# Shaping a nanobody against a Nocardia DUF1876 protein

The starting design is a nanobody that lays its three binding loops, the CDRs, across several strands and an adjoining loop of a DUF1876 domain-containing protein from Nocardia.

Target sequence: MSSLTFWAEPAVLSTSDATITVGAGEVDGGRHDGAERVALVVHTRSASGDITHGSAHLTAAQVTDLIVALTDARDALETDISGIGGAR

Starting nanobody: QLQLVESGGGLVQAGGSLRLSCTASGFTYLMGWFRQGPGKEREFVASIYVPVGDTYYADSVKGRFTISRDNAKNTLYLQMNSLKSEDTAVYYCAASRTVTSFPGSSEDDYKYWGKGTRVTVSS

Modelled complex:
Amino acid sequence: MSSLTFWAEPAVLSTSDATITVGAGEVDGGRHDGAERVALVVHTRSASGDITHGSAHLTAAQVTDLIVALTDARDALETDISGIGGAR
Amino acid sequence: QLQLVESGGGLVQAGGSLRLSCTASGFTYLMGWFRQGPGKEREFVASIYVPVGDTYYADSVKGRFTISRDNAKNTLYLQMNSLKSEDTAVYYCAASRTVTSFPGSSEDDYKYWGKGTRVTVSS
């Protein structure tokens, strides 16, 4: 399993259940050694307090795809932004 | 280049307490404390995973030492209580900017090192 070294301070987003860390950097080791990627790291905390994490190293194209997916998901949550007070 | 500067070392009697500080010149992802006693190899003491704040301790210090961090000041702390003569060592602050598996207890997990601060525990 390869790791990634961040070039700059990564962004950190905390939710009630998880912490998400996002940043660009260089892959260390493995078949993609030296590749430039974005790391998406999700840390979750169980009810017992144990923390686990998963990470993915995304190419710029994959980041673009994720942005589209996230936008679509956000829009699905908001039933009608233009109709303030509307039902979902 | 990330720089780490330790402070707070000194002479303390057994059973006493001491608080070490380490100020980082930029962002960190994993930070830790290591120590090297007279005639011994450098050993892991404690680590903190900066994004989440999770901590890990060597068995020899668990329950007596507390690692913590002030994110606004980029400053790492080590509160050392119930000190023993075997805690006498030069204490080193270490840091990494690499996503790796926690707990970060190996020297190889850290690229950046301070010059160390001396702690002497007398009876």
């Amino acid at each position: 399993m390869s790791s990634l070294t961040f070039w700059a301070e990564p962004a950190v987003l905390s939710t009630s259940d998880a912490t998400i860390t996002v940043g660009a950097g260089e892959v260390d080791g493995g078949r993609h050694d030296g590749a430039e990627r974005v790391a998406l790291v999700v840390h979750t905390r169980s009810a017992s307090g144990d923390i686990t994490h998963g990470s993915a190293h995304l190419t710029a194209a994959q980041v673009t795809d994720l942005i589209v997916a996230l936008t679509d998901a956000r829009d699905a949550l908001e039933t009608d932004i233009s109709g303030i007070g509307g039902a979902r | 280049q990330l720089q780490l500067v330790e402070s707070g070392g000194g002479l303390v009697q057994a059973g006493g307490s001491l608080r070490l500080s380490c100020t980082a010149s930029g962002f960190t992802y994993l930070m830790g404390w290591f120590r090297q006693g007279p005639g011994k190899e450098r050993e892991f003491v404690a680590s903190i995973y900066v994004p989440v704040g999770d901590t890990y301790y060597a068995d020899s210090v668990k329950g007596r030492f507390t690692i913590s961090r002030d994110n606004a000041k980029n400053t790492l702390y080590l509160q050392m209580n119930s000190l023993k003569s075997e805690d006498t060592a030069v204490y080193y602050c270490a840091a990494s900017r690499t996503v790796t598996s926690f707990p970060g207890s190996s020297e190889d997990d850290y690229k950046y090192w301070g010059k160390g601060t001396r702690v002497t525990v007398s009876s």

All structures and binding effects described here are computed, not measured. Residues are numbered sequentially along each chain, without an antibody numbering scheme.

In CDR1, F27 and Y29 both meet target F6. In CDR2, V52 rests against target H43, while D54 forms a salt bridge with target R45. CDR3 runs alongside a target strand, the backbones of R97 and V99 hydrogen-bonding to those of target F6 and L4, respectively. Each variant is made from, and compared with, the best design so far, called the baseline.

## CDR1 and the strand contacts of CDR3

The first variant carries F27R, and predicted binding is greatly reduced. F27 lies against target F6, A8, E9 and P10, whereas the arginine variant cannot be placed reliably. Although target E9 offers a negative charge, the rings of F6 and P10 probably favor a flat, nonpolar neighbor.

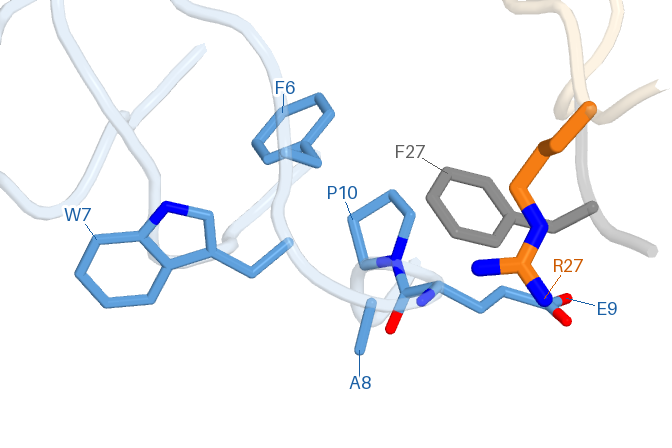
F27R is shown beside target F6 through P10, with the old side chain gray, the new one orange and target residues blue. Here and below, any dashes link polar atoms that lie close in one sampled model; a bond that most other predictions lack is treated as absent in the text.

With R97Y, predicted binding is reduced. R97 hydrogen-bonds to target F6 through its backbone, which tyrosine could also do, yet no dependable binding geometry emerges. That contact does not explain the loss.

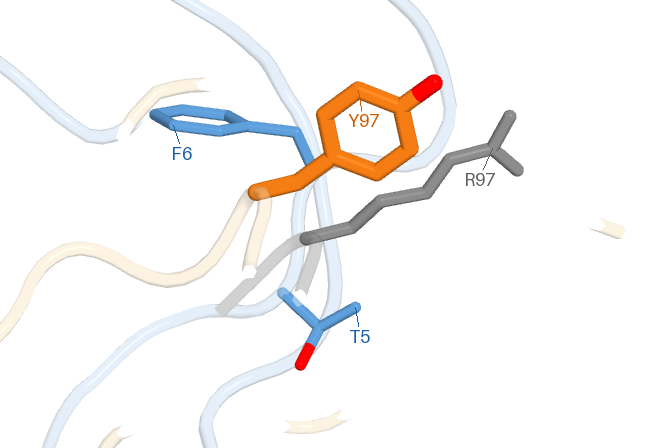
R97Y is shown with target T5 and F6.

Together, S101D and F102Y improve predicted binding. Neither original residue has a consistent target contact. Now D101 grazes target H53, while Y102 hydrogen-bonds to target H43 and lies against I51, T52 and H53. Tyrosine's added hydroxyl plausibly helps seat the ring, but the substitutions are not tested separately, so neither can take the credit. Both enter the baseline.

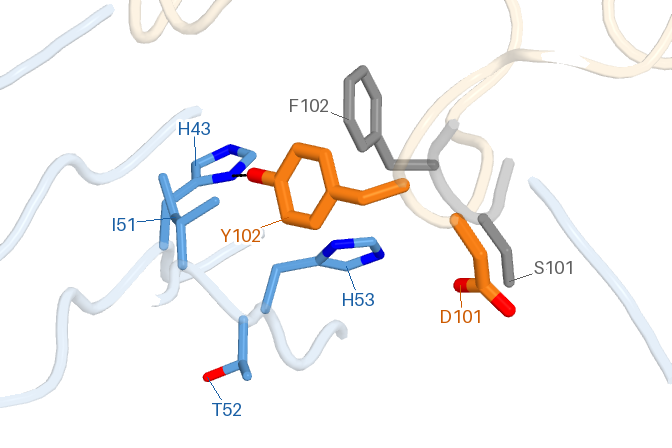
S101D and F102Y appear with target H43, I51, T52 and H53.

The substitution R97K reduces predicted binding. The baseline's backbone bond to target F6 gives way to an uncertain placement of the nanobody. Lysine keeps the positive charge, so charge alone seems insufficient to reproduce what arginine does.

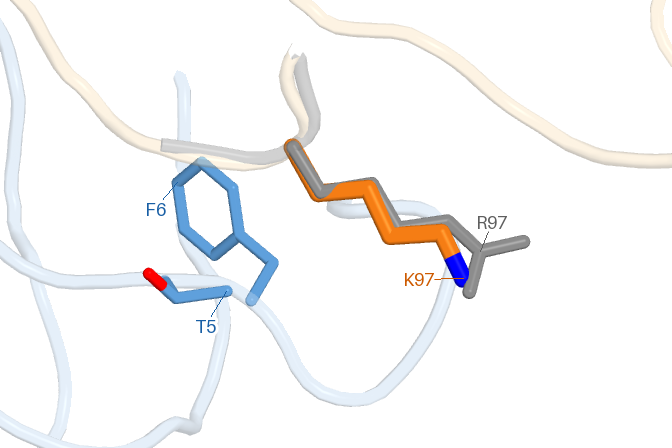
R97K is drawn beside target T5 and F6.

For Y29R, predicted binding is sharply reduced. Y29 touches target F6, and with arginine the complex has no well-defined arrangement. Exchanging an aromatic ring for a flexible, charged chain probably removes useful packing.

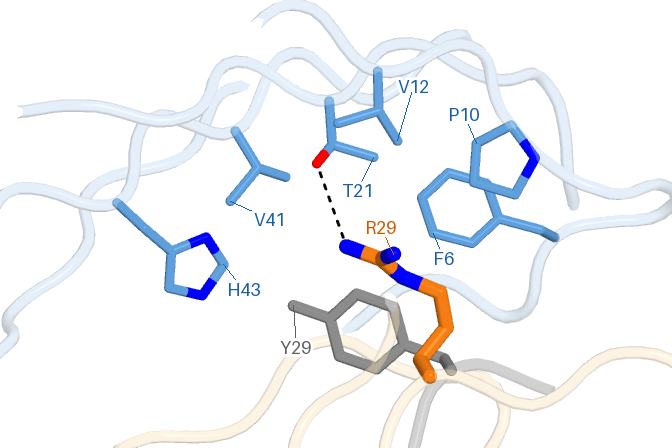
Y29R is shown among target F6, P10, V12, T21, V41 and H43.

V99F leaves predicted binding reduced. Valine fits against target F6 and V41 while its backbone pairs with target L4; the phenylalanine variant finds no convincing fit. A large ring may be hard to accommodate where the backbones approach so closely.

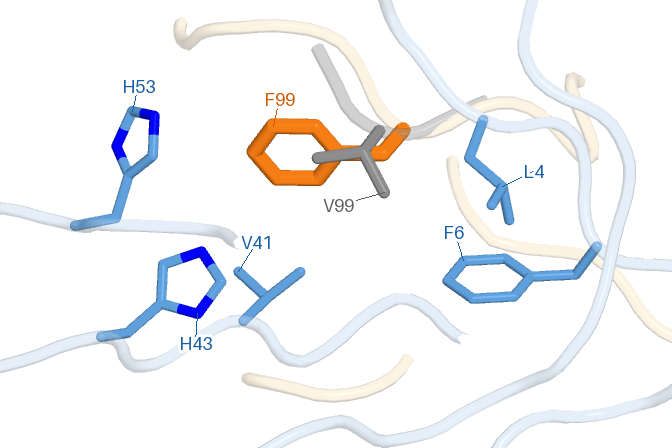
V99F appears with target L4, F6, V41, H43 and H53.

When F27R is made on the baseline containing D101 and Y102, predicted binding is again greatly reduced. F27 here contacts the whole target stretch from F6 to P10, and arginine leaves the pose unresolved. The altered CDR3 apparently cannot compensate.

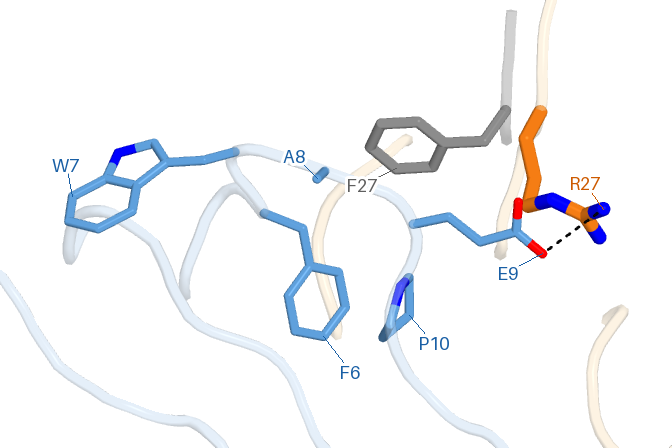
F27R is drawn against target F6, W7, A8, E9 and P10.

Combining F27L with D54E strongly reduces predicted binding. In the baseline, F27 covers the target loop, and D54 pairs with target R45 and touches I51. The variant has no reliable pose. Leucine stays hydrophobic and glutamate stays acidic, so shape or reach may matter, although either substitution could be responsible.

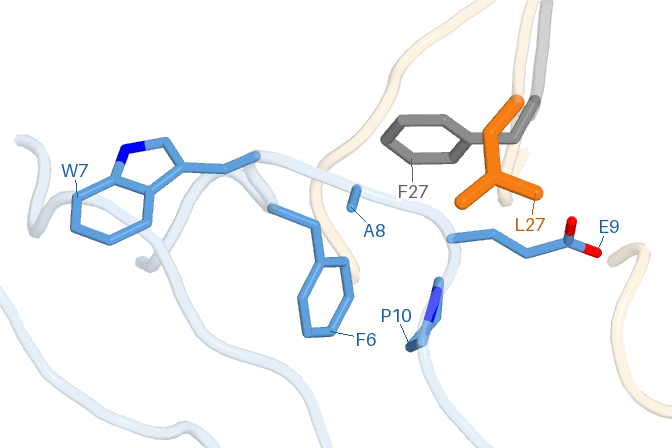
F27L is shown near target F6 through P10, with the variant laid onto the earlier design's pose.

With T98V, predicted binding is reduced by a large margin. T98 both touches and hydrogen-bonds to target T5, while the valine variant cannot be positioned with confidence. Valine is nearly the same size but has a methyl in place of the hydroxyl, which points to the lost hydrogen bond as a likely cause.

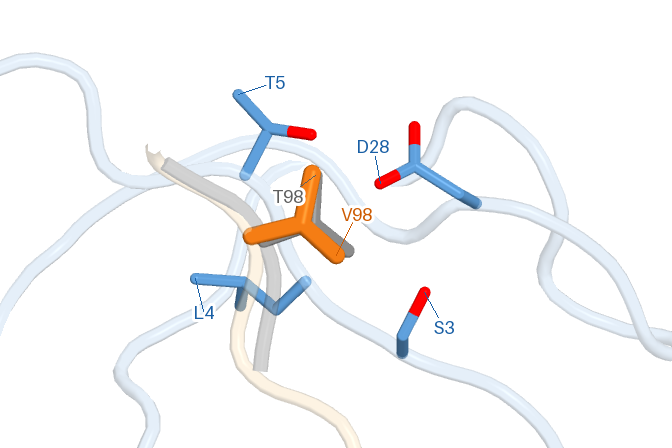
T98V appears beside target S3, L4, T5 and D28.

With V99D, predicted binding is improved. Aspartate keeps valine's backbone pairing with target L4 and its contact with F6, but leaves V41. It adds packing against target L4, a further hydrogen bond to that residue's backbone, and a hydrogen bond to target H57. A site that looks hydrophobic thus also offers polar partners, which a short carboxylate seems able to reach. Although binder Y102 loses its bond to target H43 and its contact with T52, V99D is carried forward.

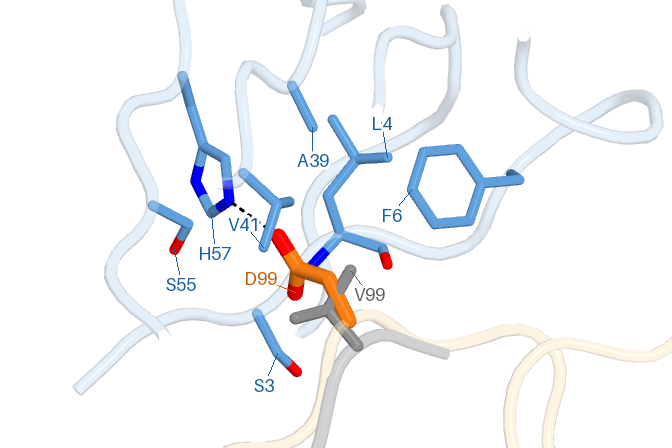
V99D is shown with target S3, L4, F6, A39, V41, S55 and H57.

## Around target F6 and H43

Y29F reduces predicted binding. In this baseline, Y29 touches target F6 and hydrogen-bonds to H43. Phenylalanine keeps the former contact and adds target P10 and T21, but lacks the hydroxyl needed for the bond. That polar link appears to be worth more than the new packing, even with added contacts from CDR3 to target S3, H43 and H53.

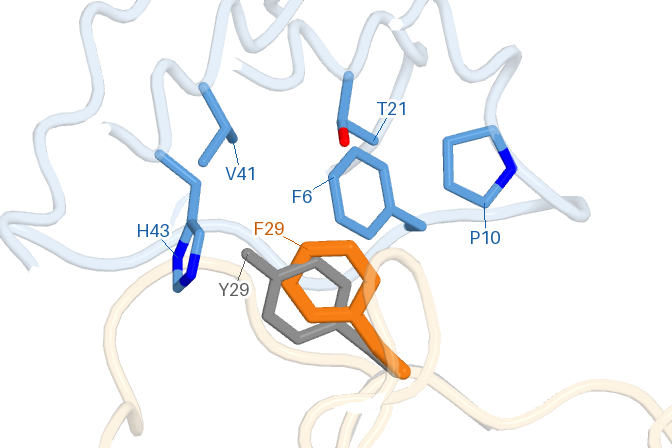
Y29F is drawn among target F6, P10, T21, V41 and H43.

Made on the baseline containing D99, R97Y greatly reduces predicted binding. This time the backbone bond to target F6 visibly survives, and binder Y102 even gains a backbone hydrogen bond with target H53. These contacts leave the result unexplained.

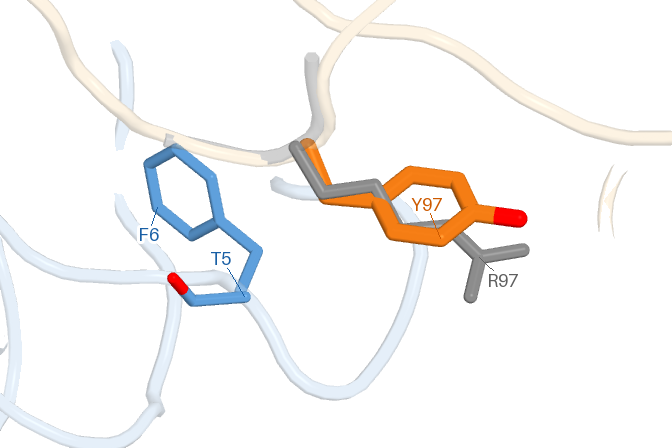
R97Y appears next to target T5 and F6.

After P51Y, predicted binding is essentially unchanged. Proline touches target V12 and T21, whereas tyrosine touches P10 and V12. Elsewhere, binder D101 gains a hydrogen bond to target H53, and binder Y102 meets target H43. The larger ring seems to trade one patch of surface for another without net benefit, and the baseline keeps P51.

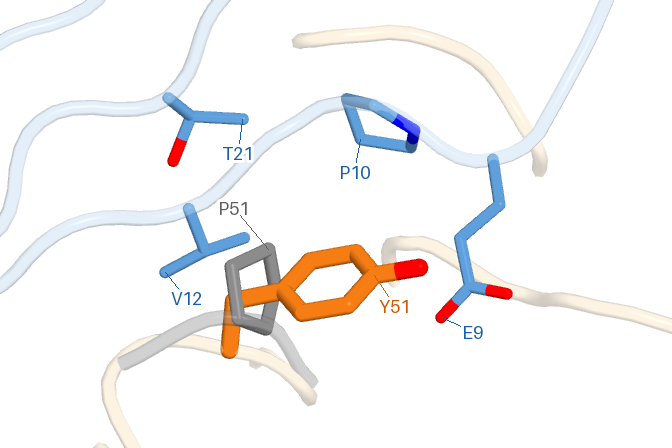
P51Y is shown with target E9, P10, V12 and T21.

V52S gives improved predicted binding. Valine rests against target T19 and H43; serine keeps the T19 contact and hydrogen-bonds to H43. A small hydroxyl-bearing side chain probably suits the histidine's ring nitrogens better than methyl groups do. Binder Y29 also gains contact with target P10 and T21, and binder Y102 with target H43, so the benefit may be spread across the loops. S52 joins the baseline.

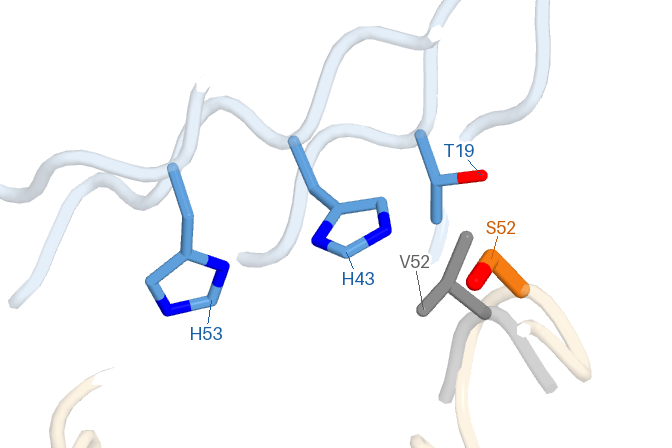
V52S is drawn beside target T19, H43 and H53.

The pair P51Y and R97Q leaves predicted binding about the same. Where proline touches only target V12, tyrosine also reaches E9, P10 and T21 and hydrogen-bonds to E9. Q97 preserves the backbone bond to target F6. Target H43, meanwhile, gains a hydrogen bond from binder Y29 but loses those from binder S52 and D54. Gains and losses may cancel, and neither substitution is kept. In this combination, at least, position 97 can do without a positive charge.

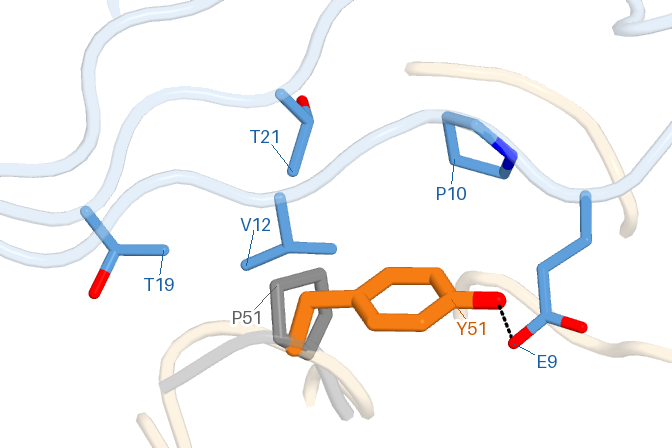
P51Y appears among target E9, P10, V12, T19 and T21.

On the baseline containing S52, F27R once more reduces predicted binding severely. The phenylalanine's contacts with target F6, A8, E9 and P10 give way to an ill-defined complex. The same result in different backgrounds suggests a local mismatch between arginine and this patch.

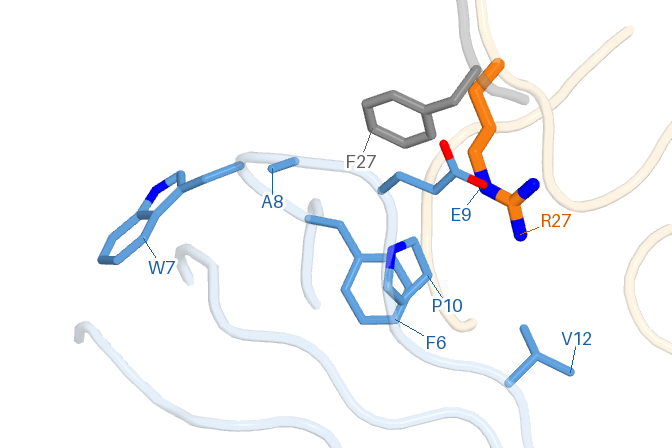
F27R is shown with target F6 through P10 and V12.

## CDR3 and the strand bearing target H53 and H57

T98S and D99Y together greatly reduce predicted binding. S98 retains the hydrogen bond to target T5 and adds one to D28, though its packing shifts from target S3 and L4 to T5. Y99 keeps the backbone pairing with target L4 and lies against S3, V41, H53 and S55, but loses aspartate's side-chain bonds to S55, H57 and the L4 backbone. Binder S52 and D54 also lose their bonds to target H43. Disruption of these polar links is a plausible cause, though the pair does not isolate either substitution.

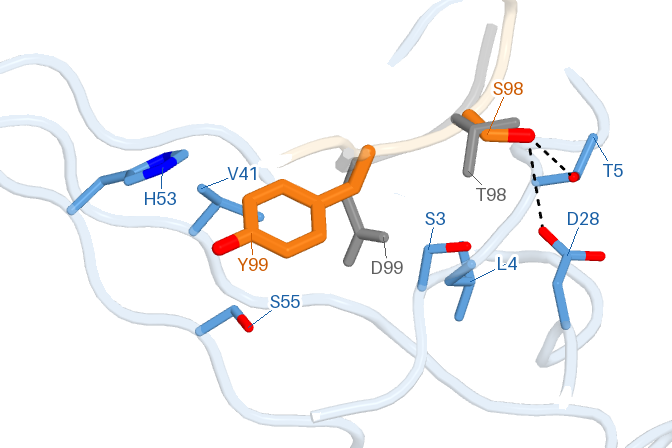
T98S and D99Y are drawn with target S3, L4, T5, D28, V41, H53 and S55.

With D99L alone, predicted binding is much reduced. Leucine restores the pattern of the original valine, pairing with the target L4 backbone and touching F6 and V41. It cannot make aspartate's side-chain hydrogen bonds, and binder Y29 also loses contact with target P10 and T21. This supports the inference that position 99 gains more from polar bonding than from hydrophobic packing.

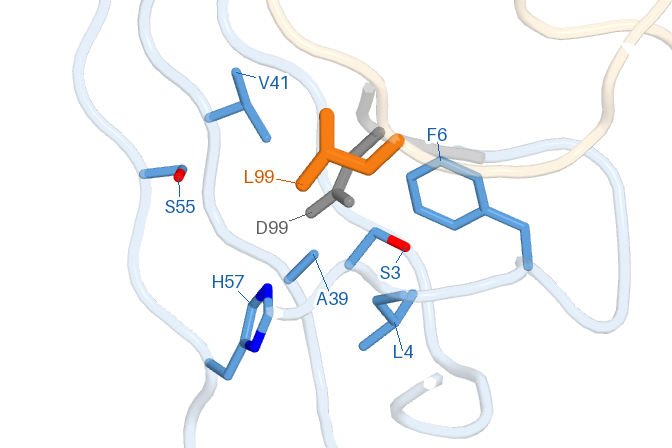
D99L appears with target S3, L4, F6, A39, V41, S55 and H57.

Predicted binding is reduced by Y102H. Tyrosine lies against target H43, I51 and H53, whereas histidine makes no lasting contact, and binder Y49 also loses touch with target H43 and H53. The smaller, more polar ring probably covers this surface less well, and the baseline keeps Y102.

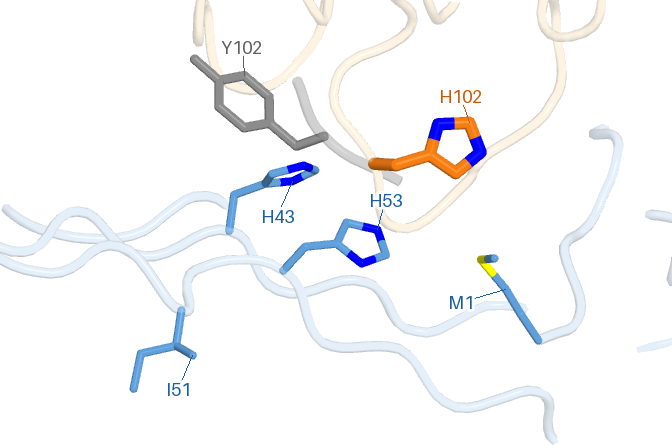
Y102H is shown beside target M1, H43, I51 and H53.

## The whole interface

The best design carries V52S, V99D, S101D and F102Y. Its predicted binding is greatly improved over the start, and its interface is modelled with confidence.

Final nanobody: QLQLVESGGGLVQAGGSLRLSCTASGFTYLMGWFRQGPGKEREFVASIYVPSGDTYYADSVKGRFTISRDNAKNTLYLQMNSLKSEDTAVYYCAASRTDTDYPGSSEDDYKYWGKGTRVTVSS

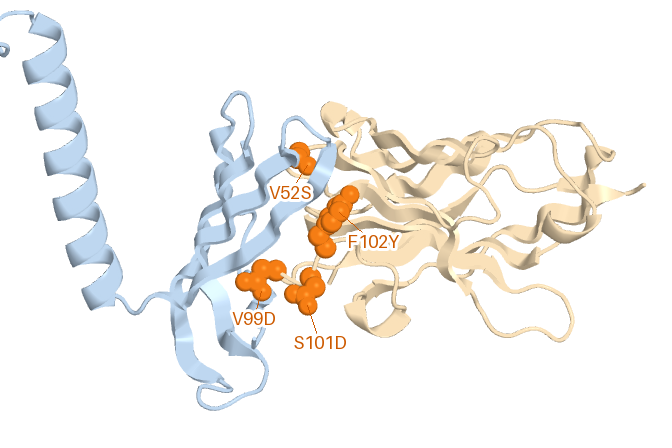
The final complex is shown with the target pale blue, the binder pale orange and the side chains that differ from the start as orange spheres.

The predictions favor a binder that pairs its CDR3 backbone with target L4 and F6 and surrounds that pairing with aromatic rings. They prefer phenylalanine at binder position 27 against the target loop, tyrosine at 29 beside target F6, and tyrosine at 102 over target H43, I51 and H53.

They also favor short polar side chains where hydrogen-bond partners are close: serine at binder position 52 for target H43, threonine at 98 for target T5, and aspartate at 99 for target S55, H57 and the L4 backbone. Binder D54 keeps its salt bridge to target R45, although neither it nor binder D101 is tested alone. Position 51 accepts proline or tyrosine.

The choices to avoid, by these predictions, are arginine at 27 or 29, removal of the hydroxyl at 29 or 98, hydrophobic or bulky residues at 99, and histidine at 102. Arginine remains the best-supported choice at 97, where lysine and tyrosine reduce predicted binding even though the modelled contact uses only the backbone.